# Reading the interface of a NadR minibinder

The surface covered by this minibinder on the bacterial transcription repressor NadR includes valine-rich strands, the loops around them, and helices that carry both hydrophobic and charged side chains. The binder has 63 residues arranged in three helices.

Target sequence: MEKEMTGADRRKKLILLMRESEQPLSGTQLGQVTGVSRQVVVQDIALLRTEGYPIVSTAKGYLLNEPKCATRVLKVCHTNEQVEEELTTIVDLGGTVLNVMVNHRVYGRVEAALNIRNRRDVQGFLNDLRTGKSVPLLNVTSGYHFHKISAESEEVLDEIEHALQKKGFLAEVMPYEQETHA

Starting binder: SRRYERRLFRIFERIMRAFSRGNPREFAKELAKFRRMREEFGSEDDARYYQALSTKFVFGMAQ

Backbone model:
């Protein structure tokens, strides 16, 4: 089997490189390490930004402006009408919703990056979900799904989890679902 | 671009049809095509369109 770095693998490597560096890394430097041109790195950074990664462009290169934080994966279930309340509860307590994921028995695992940090991000997400600019879409209904949440500490994650449980939004993670902690 | 958006949306429709028909082989096939489109965008608008469809798709699977 021929081993090639996919675009997805390359973008993961870019994030790891920036996360480990205390200094900005230029597009040329990132291209050299990942085996692509500076132009491809520019395109990758654009995609990563649309996925919500806090990449800062400086005169010396790219910097990933991530605070050090704790993370946790939570299984949730609620109606579409409750999506705003769920997301707002998380961000108001200091959480960031990193992704949404479905682990379907038949279709497998499917996920999308969110990086919802505050109420403004929640409203933008809800607007995109409802209007679907250029996409006359499926009725979106909530069911069982997962969120990876980040917060400044495990104590904040405990508060978030408790609040979601009090609202009835948490669902039991079954033993066979434990490996969704990616 | 309109061309990128039309192509991506057609793949999205095939994913949703495979999902509704309970056809996991076709679902996986079309999902792979969808993911490859991440490598073919020509603008930031294309990347945003991809992201919007991806999030709708994940939420749509809860049906």
């Amino acid at each position: 089997m021929e081993k090639e770095m996919t675009g997805a693998d390359r973008r993961k490597k870019l994030i790891l490189l920036m996360r480990e560096s205390e200094q900005p890394l230029s597009g040329t430097q990132l291209g050299q390490v990942t085996g692509v041109s500076r132009q491809v790195v520019v395109q990758d950074i654009a995609l990563l930004r649309t996925e919500g990664y806090p990449i800062v462009s400086t005169a010396k290169g790219y910097l990933l402006n991530e605070p050090k934080c704790a993370t946790r994966v939570l299984k949730v279930c609620h109606t579409n009408e409750q999506v705003e309340e769920e997301l707002t509860t998380i961000v108001d307590l200091g959480g960031t919703v990193l992704n949404v994921m479905v682990n379907h028995r038949v279709y497998g695992r499917v996920e999308a990056a969110l990086n919802i940090r505050n109420r403004r991000d929640v409203q933008g997400f809800l607007n995109d979900l409802r209007t679907g600019k250029s996409v006359p879409l499926l009725n979106v209904t909530s069911g069982y799904h997962f969120h990876k949440i980040s917060a400044e500490s495990e104590e904040v994650l405990d508060e978030i989890e408790h609040a979601l449980q009090k609202k009835g939004f948490l669902a039991e993670v079954m033993p066979y679902e434990q490996e969704t902690h990616a | 671009s309109r061309r990128y958006e039309r192509r991506l949306f057609r793949i999205f429709e095939r994913i949703m049809r495979a999902f509704s028909r309970g056809n996991p082989r076709e679902f996986a096939k079309e999902l792979a095509k969808f993911r490859r489109m991440r490598e073919e965008f020509g603008s930031e608008d294309d990347a945003r369109y991809y992201q919007a469809l991806s999030t709708k798709f994940v939420f749509g699977m809860a049906q």

All structures and effects on binding described here are computed, not measured. Each round edits the template, meaning the best design so far, and is compared with it. Edits always refer to binder positions.

## Round 1

Problem: What does T55M, in helix 3, do to the starting design?

Solution: It is predicted to weaken binding. Binder Thr55 rests against target Ala112 and Phe125, where the longer methionine may not fit. The variant cannot be placed reliably on the target, so crowding is only an inference. Thr55 stays.

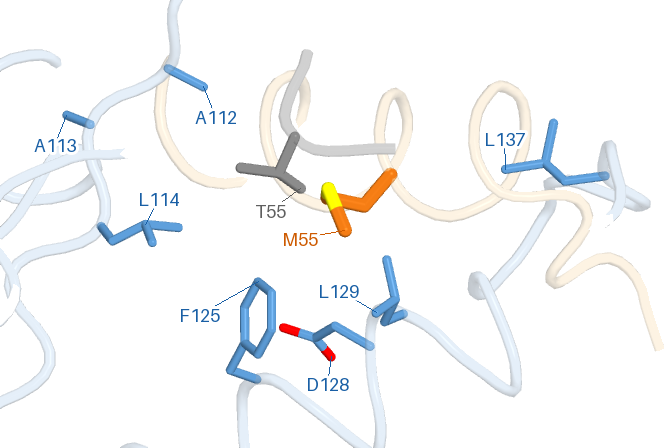
T55M overlaid on the earlier pose near target Ala112 and Phe125, with the old side chain gray, the new one orange and target residues blue. These views use one predicted model apiece and draw its polar contacts as dashes; the text counts only contacts that most of the models share.

## Round 2

Problem: How does A62S, at the end of helix 3, fare?

Solution: The variant is predicted to bind worse and is set aside. Binder Ala62 lies against target Gly143. The serine's placement is uncertain, but its hydroxyl may be hard to accommodate so close to the target's backbone.

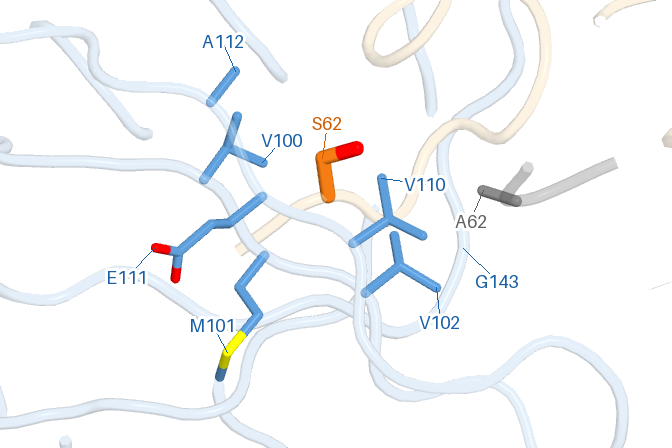
A62S overlaid on the earlier pose, with target Val100, Val102 and Gly143.

## Round 3

Problem: P24Q replaces a proline early in helix 2. What follows?

Solution: Predicted binding diminishes, so the proline remains. Binder Pro24 meets Val106 and Tyr107 on a target loop. No dependable pose emerges for the variant; a flexible, polar glutamine plausibly suits those side chains less than a compact, nonpolar ring does.

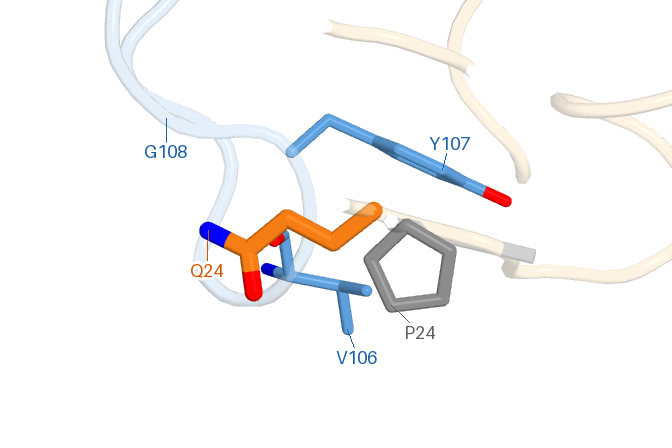
P24Q overlaid on the earlier pose beside target Val106 and Tyr107.

## Round 4

Problem: G60A adds a methyl group to helix 3. What is the effect?

Solution: It is predicted to boost binding and enters the template. Binder Gly60 only grazes target Val140, and Ala60 only grazes target Leu138, while binder Gly22 loses a backbone hydrogen bond to target Tyr107. These contacts do not explain the gain. Alanine favors helices more than glycine does, so it may steady helix 3.

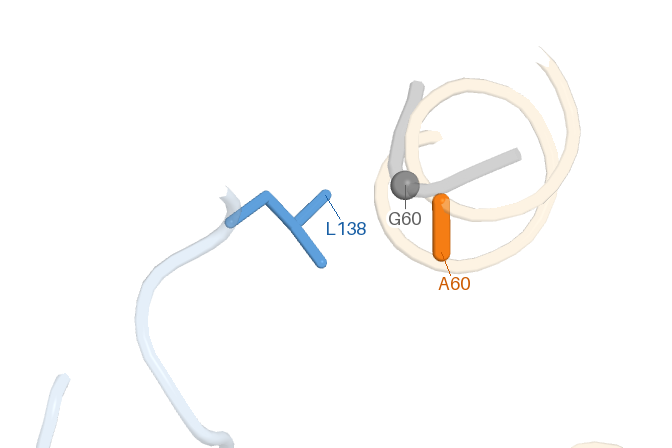
G60A next to target Leu138.

## Round 5

Problem: What happens when F19L + F59Y changes helices 1 and 3 together?

Solution: The pair is predicted to strengthen binding, and both edits are carried forward. Binder Leu19 keeps the phenylalanine's contact with target Tyr107, loses the backbone hydrogen bond to it, and reaches target Leu138. Binder Tyr59 still meets target Val100 and Phe125, but trades Val140 and His145 for Leu129.

Contacts also shift elsewhere: for example, binder Glu39 gains a salt bridge to target Arg10, and binder Phe27 leaves target Val110. Both new side chains preserve nonpolar packing, but neither can be credited alone.

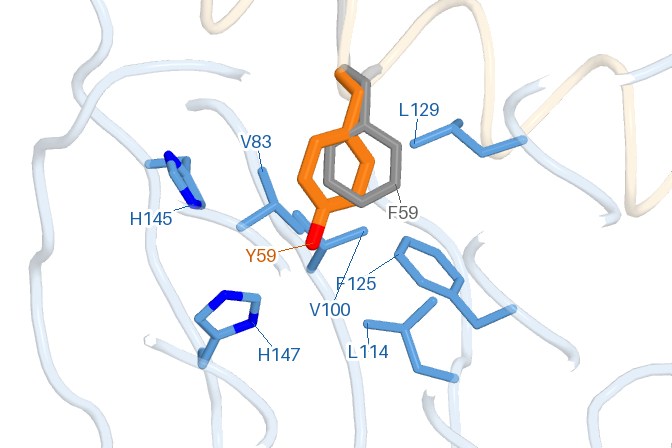
F59Y among target Val100, Phe125 and Leu129, with the old binder overlaid on the new pose.

## Round 6

Problem: How does L31I + F57D, in helices 2 and 3, compare with the template?

Solution: It is predicted to bind far worse, and neither edit is kept. Binder Phe57 presses against target Val110, which binder Leu31 merely brushes. The variant has no trustworthy pose. A charged aspartate facing valine is the likelier cause, although the β-branched isoleucine could also disturb its helix.

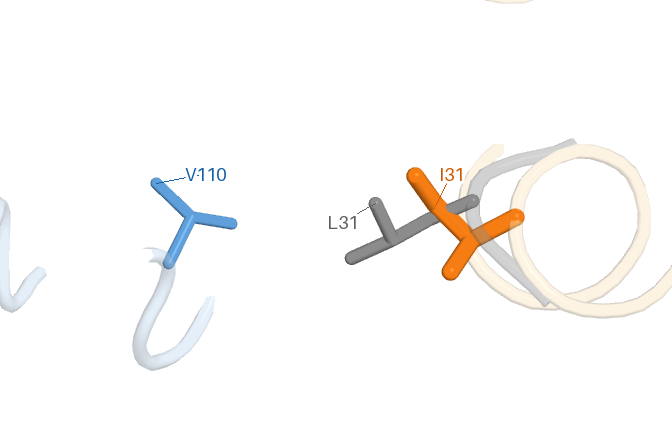
L31I overlaid on the earlier pose near target Val110.

## Round 7

Problem: What comes of L19E + Y59M, in helices 1 and 3?

Solution: Binding is predicted to weaken sharply, so the template stands. Binder Leu19 contacts target Tyr107 and Leu138, while binder Tyr59 sits among target Val100, Phe125 and Leu129. The new arrangement is uncertain. Putting a charge in the first hydrophobic patch, removing a ring from the second, or both could account for the loss.

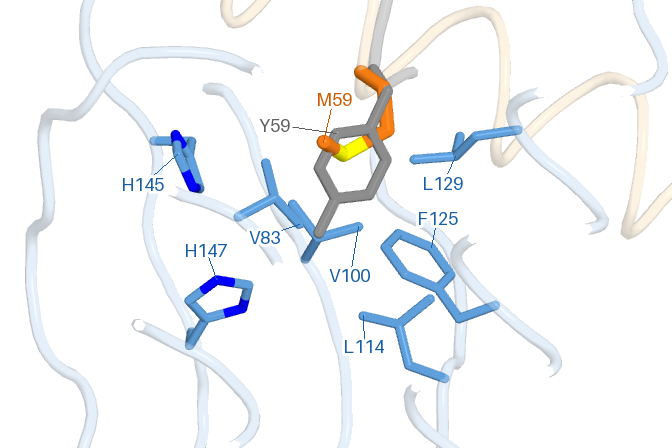
Y59M with target Val100, Phe125 and Leu129.

## Round 8

Problem: A60E puts a charge on helix 3. How does the design respond?

Solution: Predicted binding is essentially unchanged, and Ala60 is retained. In the current template, binder Ala60 shares a backbone hydrogen bond with target Leu138. Glu60 instead leans on target Val135, and binder Val58 gains contact with target Val102. These changes may offset each other, and glutamate, like alanine, is comfortable in a helix.

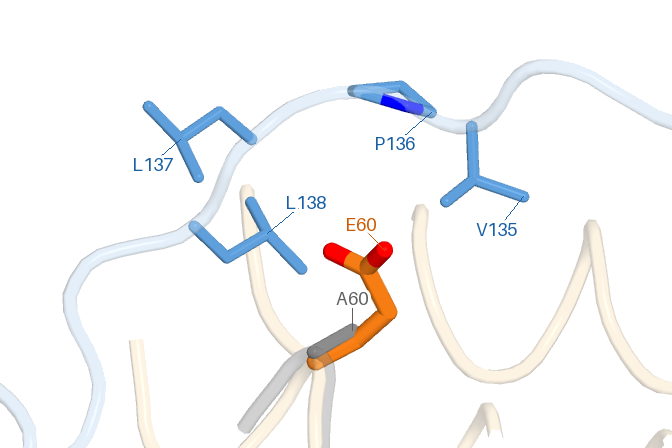
A60E beside target Val135, Pro136, Leu137 and Leu138.

## Round 9

Problem: What is the result of R38M + K56Y, in helices 2 and 3?

Solution: The pair is predicted to diminish binding greatly and is dropped. Binder Arg38 forms a salt bridge with target Glu51 and touches target Leu47 and the like-charged Arg11. Binder Lys56 hydrogen-bonds to the backbone of target Leu129 and Thr131 and lies along Leu129 and Val135.

The variant cannot be positioned with confidence. Methionine cannot make the salt bridge, and tyrosine is unlikely to reproduce lysine's hydrogen bonds, so either edit may contribute.

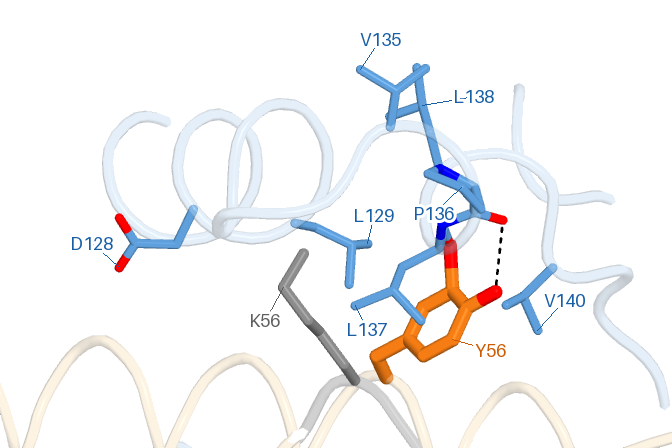
K56Y near target Asp128, Leu129 and Val135.

## Round 10

Problem: What does the single edit R38Y do in helix 2?

Solution: This variant is predicted to bind much worse, so Arg38 stays. Binder Tyr38 keeps the contact with target Leu47 but loses the salt bridge to target Glu51 and the contact with target Arg11. Elsewhere, binder Met61 gains target Tyr107, and binder Gln63 loses target Leu137. The salt bridge appears to be worth more than any relief from repulsion by Arg11.

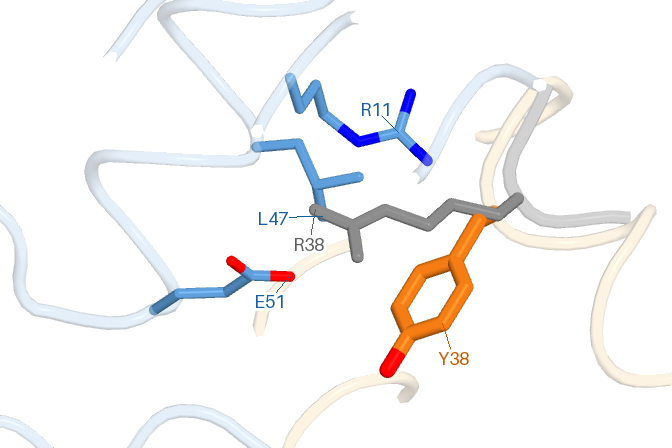
R38Y with target Arg11, Leu47 and Glu51.

## Round 11

Problem: Where does E39Y + Y59A, in helices 2 and 3, leave the design?

Solution: It is predicted to weaken binding severely and is discarded. Binder Glu39 forms salt bridges with target Arg10 and Arg11, despite the nearby target Asp44. Tyrosine lacks that charge, and alanine is probably too small to replace binder Tyr59 against target Val100, Phe125 and Leu129. The variant's pose is unreliable, and the two effects cannot be separated.

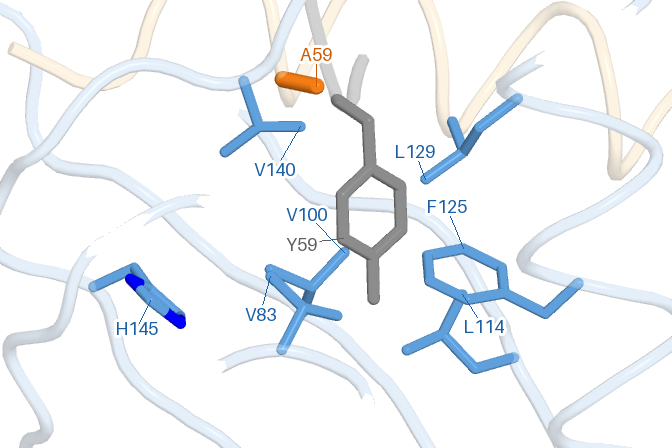
Y59A among target Val100, Phe125, Leu129 and Val140.

## Round 12

Problem: G22N alters the loop between helices 1 and 2. What is the outcome?

Solution: It is predicted to diminish binding, and Gly22 is kept. Either residue only skims target Tyr107, so local contacts offer no explanation. Farther away, binder Val58 loses target Met101, and binder Gln63 loses target Leu137. Glycine may permit a turn that helps position the helices.

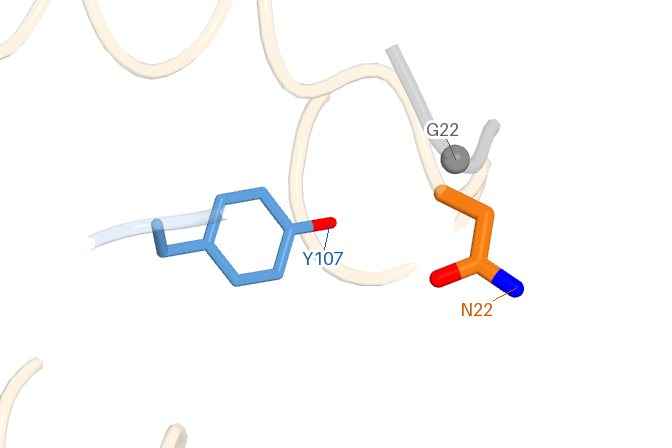
G22N beside target Tyr107.

## Round 13

Problem: How does F57L, in helix 3, affect the template?

Solution: The variant is predicted to bind better and becomes the template. Binder Leu57 contacts target Val110 just as Phe57 does, so the contacts alone do not show why. A smaller aliphatic side chain may fit the valine more comfortably while keeping the patch hydrophobic.

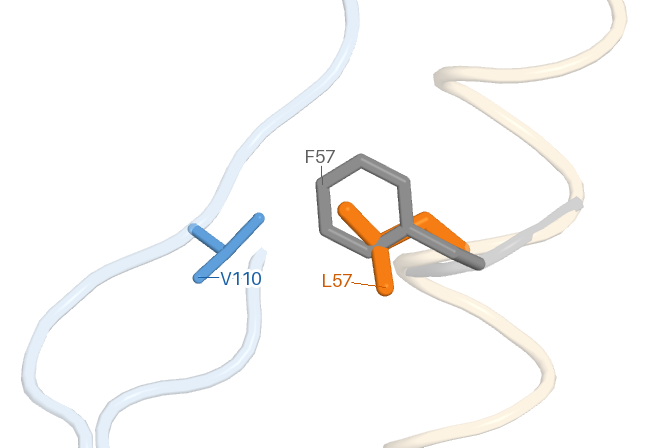
F57L next to target Val110.

## Round 14

Problem: What follows from M61V, late in helix 3?

Solution: Binding is predicted to weaken, so Met61 remains. Binder Met61 touches target Val102, Val110 and Val140, and its backbone hydrogen-bonds to target Thr141. Val61 meets only target Val102 and His104. Neighboring binder Ala62 also loses its backbone hydrogen bond to target Gly143 and its contact with target His145. The short, branched valine probably seats this end of the helix less well.

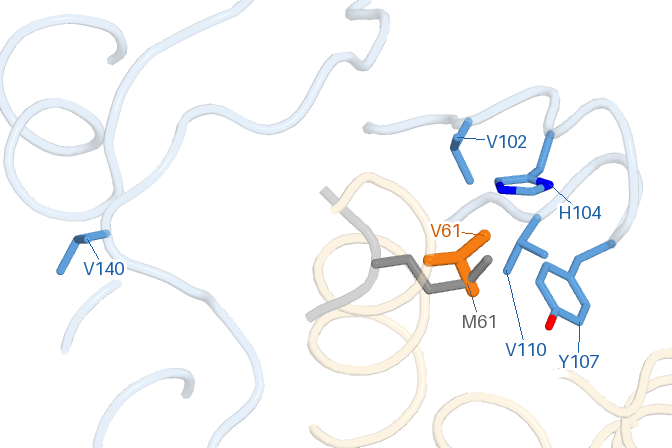
M61V with target Val102, His104, Val110 and Val140.

## Round 15

Problem: What is the effect of V58A, in helix 3?

Solution: The design is predicted to bind worse, and Val58 is retained. Binder Val58 spans target strand residues Val100, Met101, Val110 and Glu111, whereas Ala58 reaches only Val100. Binder Ala62 also loses target His145. A new contact between binder Tyr49 and target Ser134 apparently cannot make up for the reduced packing.

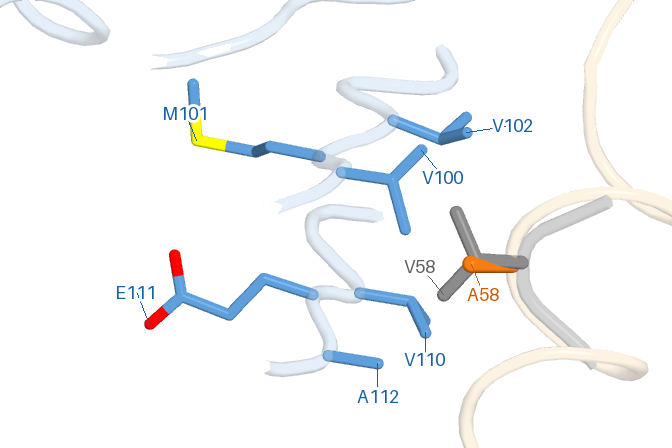
V58A with target Val100, Met101, Val110 and Glu111.

## The resulting design

The best design carries F19L + F57L + F59Y + G60A and is predicted to bind far better than the start, with a confidently modelled interface.

Final binder: SRRYERRLFRIFERIMRALSRGNPREFAKELAKFRRMREEFGSEDDARYYQALSTKLVYAMAQ

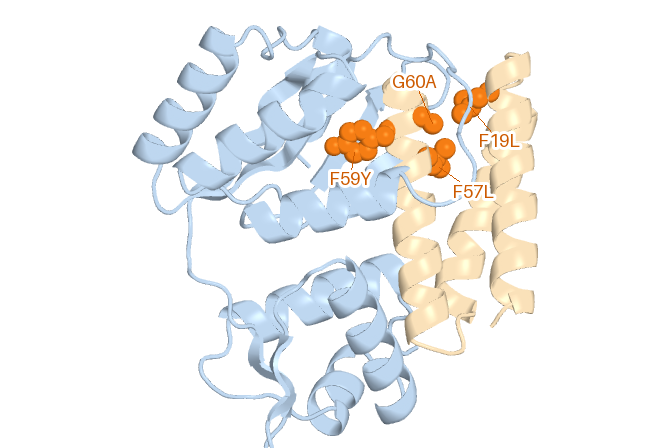
The whole final complex, with the target pale blue, the binder pale orange and side chains that differ from the start as orange spheres.

## What NadR wants from a binder

The predictions favor a largely hydrophobic face on binder helix 3. Leu57, Val58 and the long Met61 cover the target's strand valines, while an aromatic residue at binder position 59 meets target Val100 and Phe125. Binder positions 55 and 62 do better with threonine and alanine than with methionine and serine. Position 60 favors a helix-forming residue over glycine and tolerates a negative charge.

Around target Tyr107, the predictions favor nonpolar binder residues Leu19 and Pro24, with Gly22 in the loop between them. On helix 2, they favor complementary charges: binder Arg38 opposite target Glu51, and binder Glu39 opposite target Arg10 and Arg11. Binder Lys56 adds hydrogen bonds to the target's backbone. The preferences at positions 19, 39, 56 and 59 are less certain, because they rest on paired edits.

The predictions argue against removing the salt bridges, shortening the hydrophobic side chains at binder positions 58 and 61 and, more tentatively, placing acidic residues at positions 19 or 57.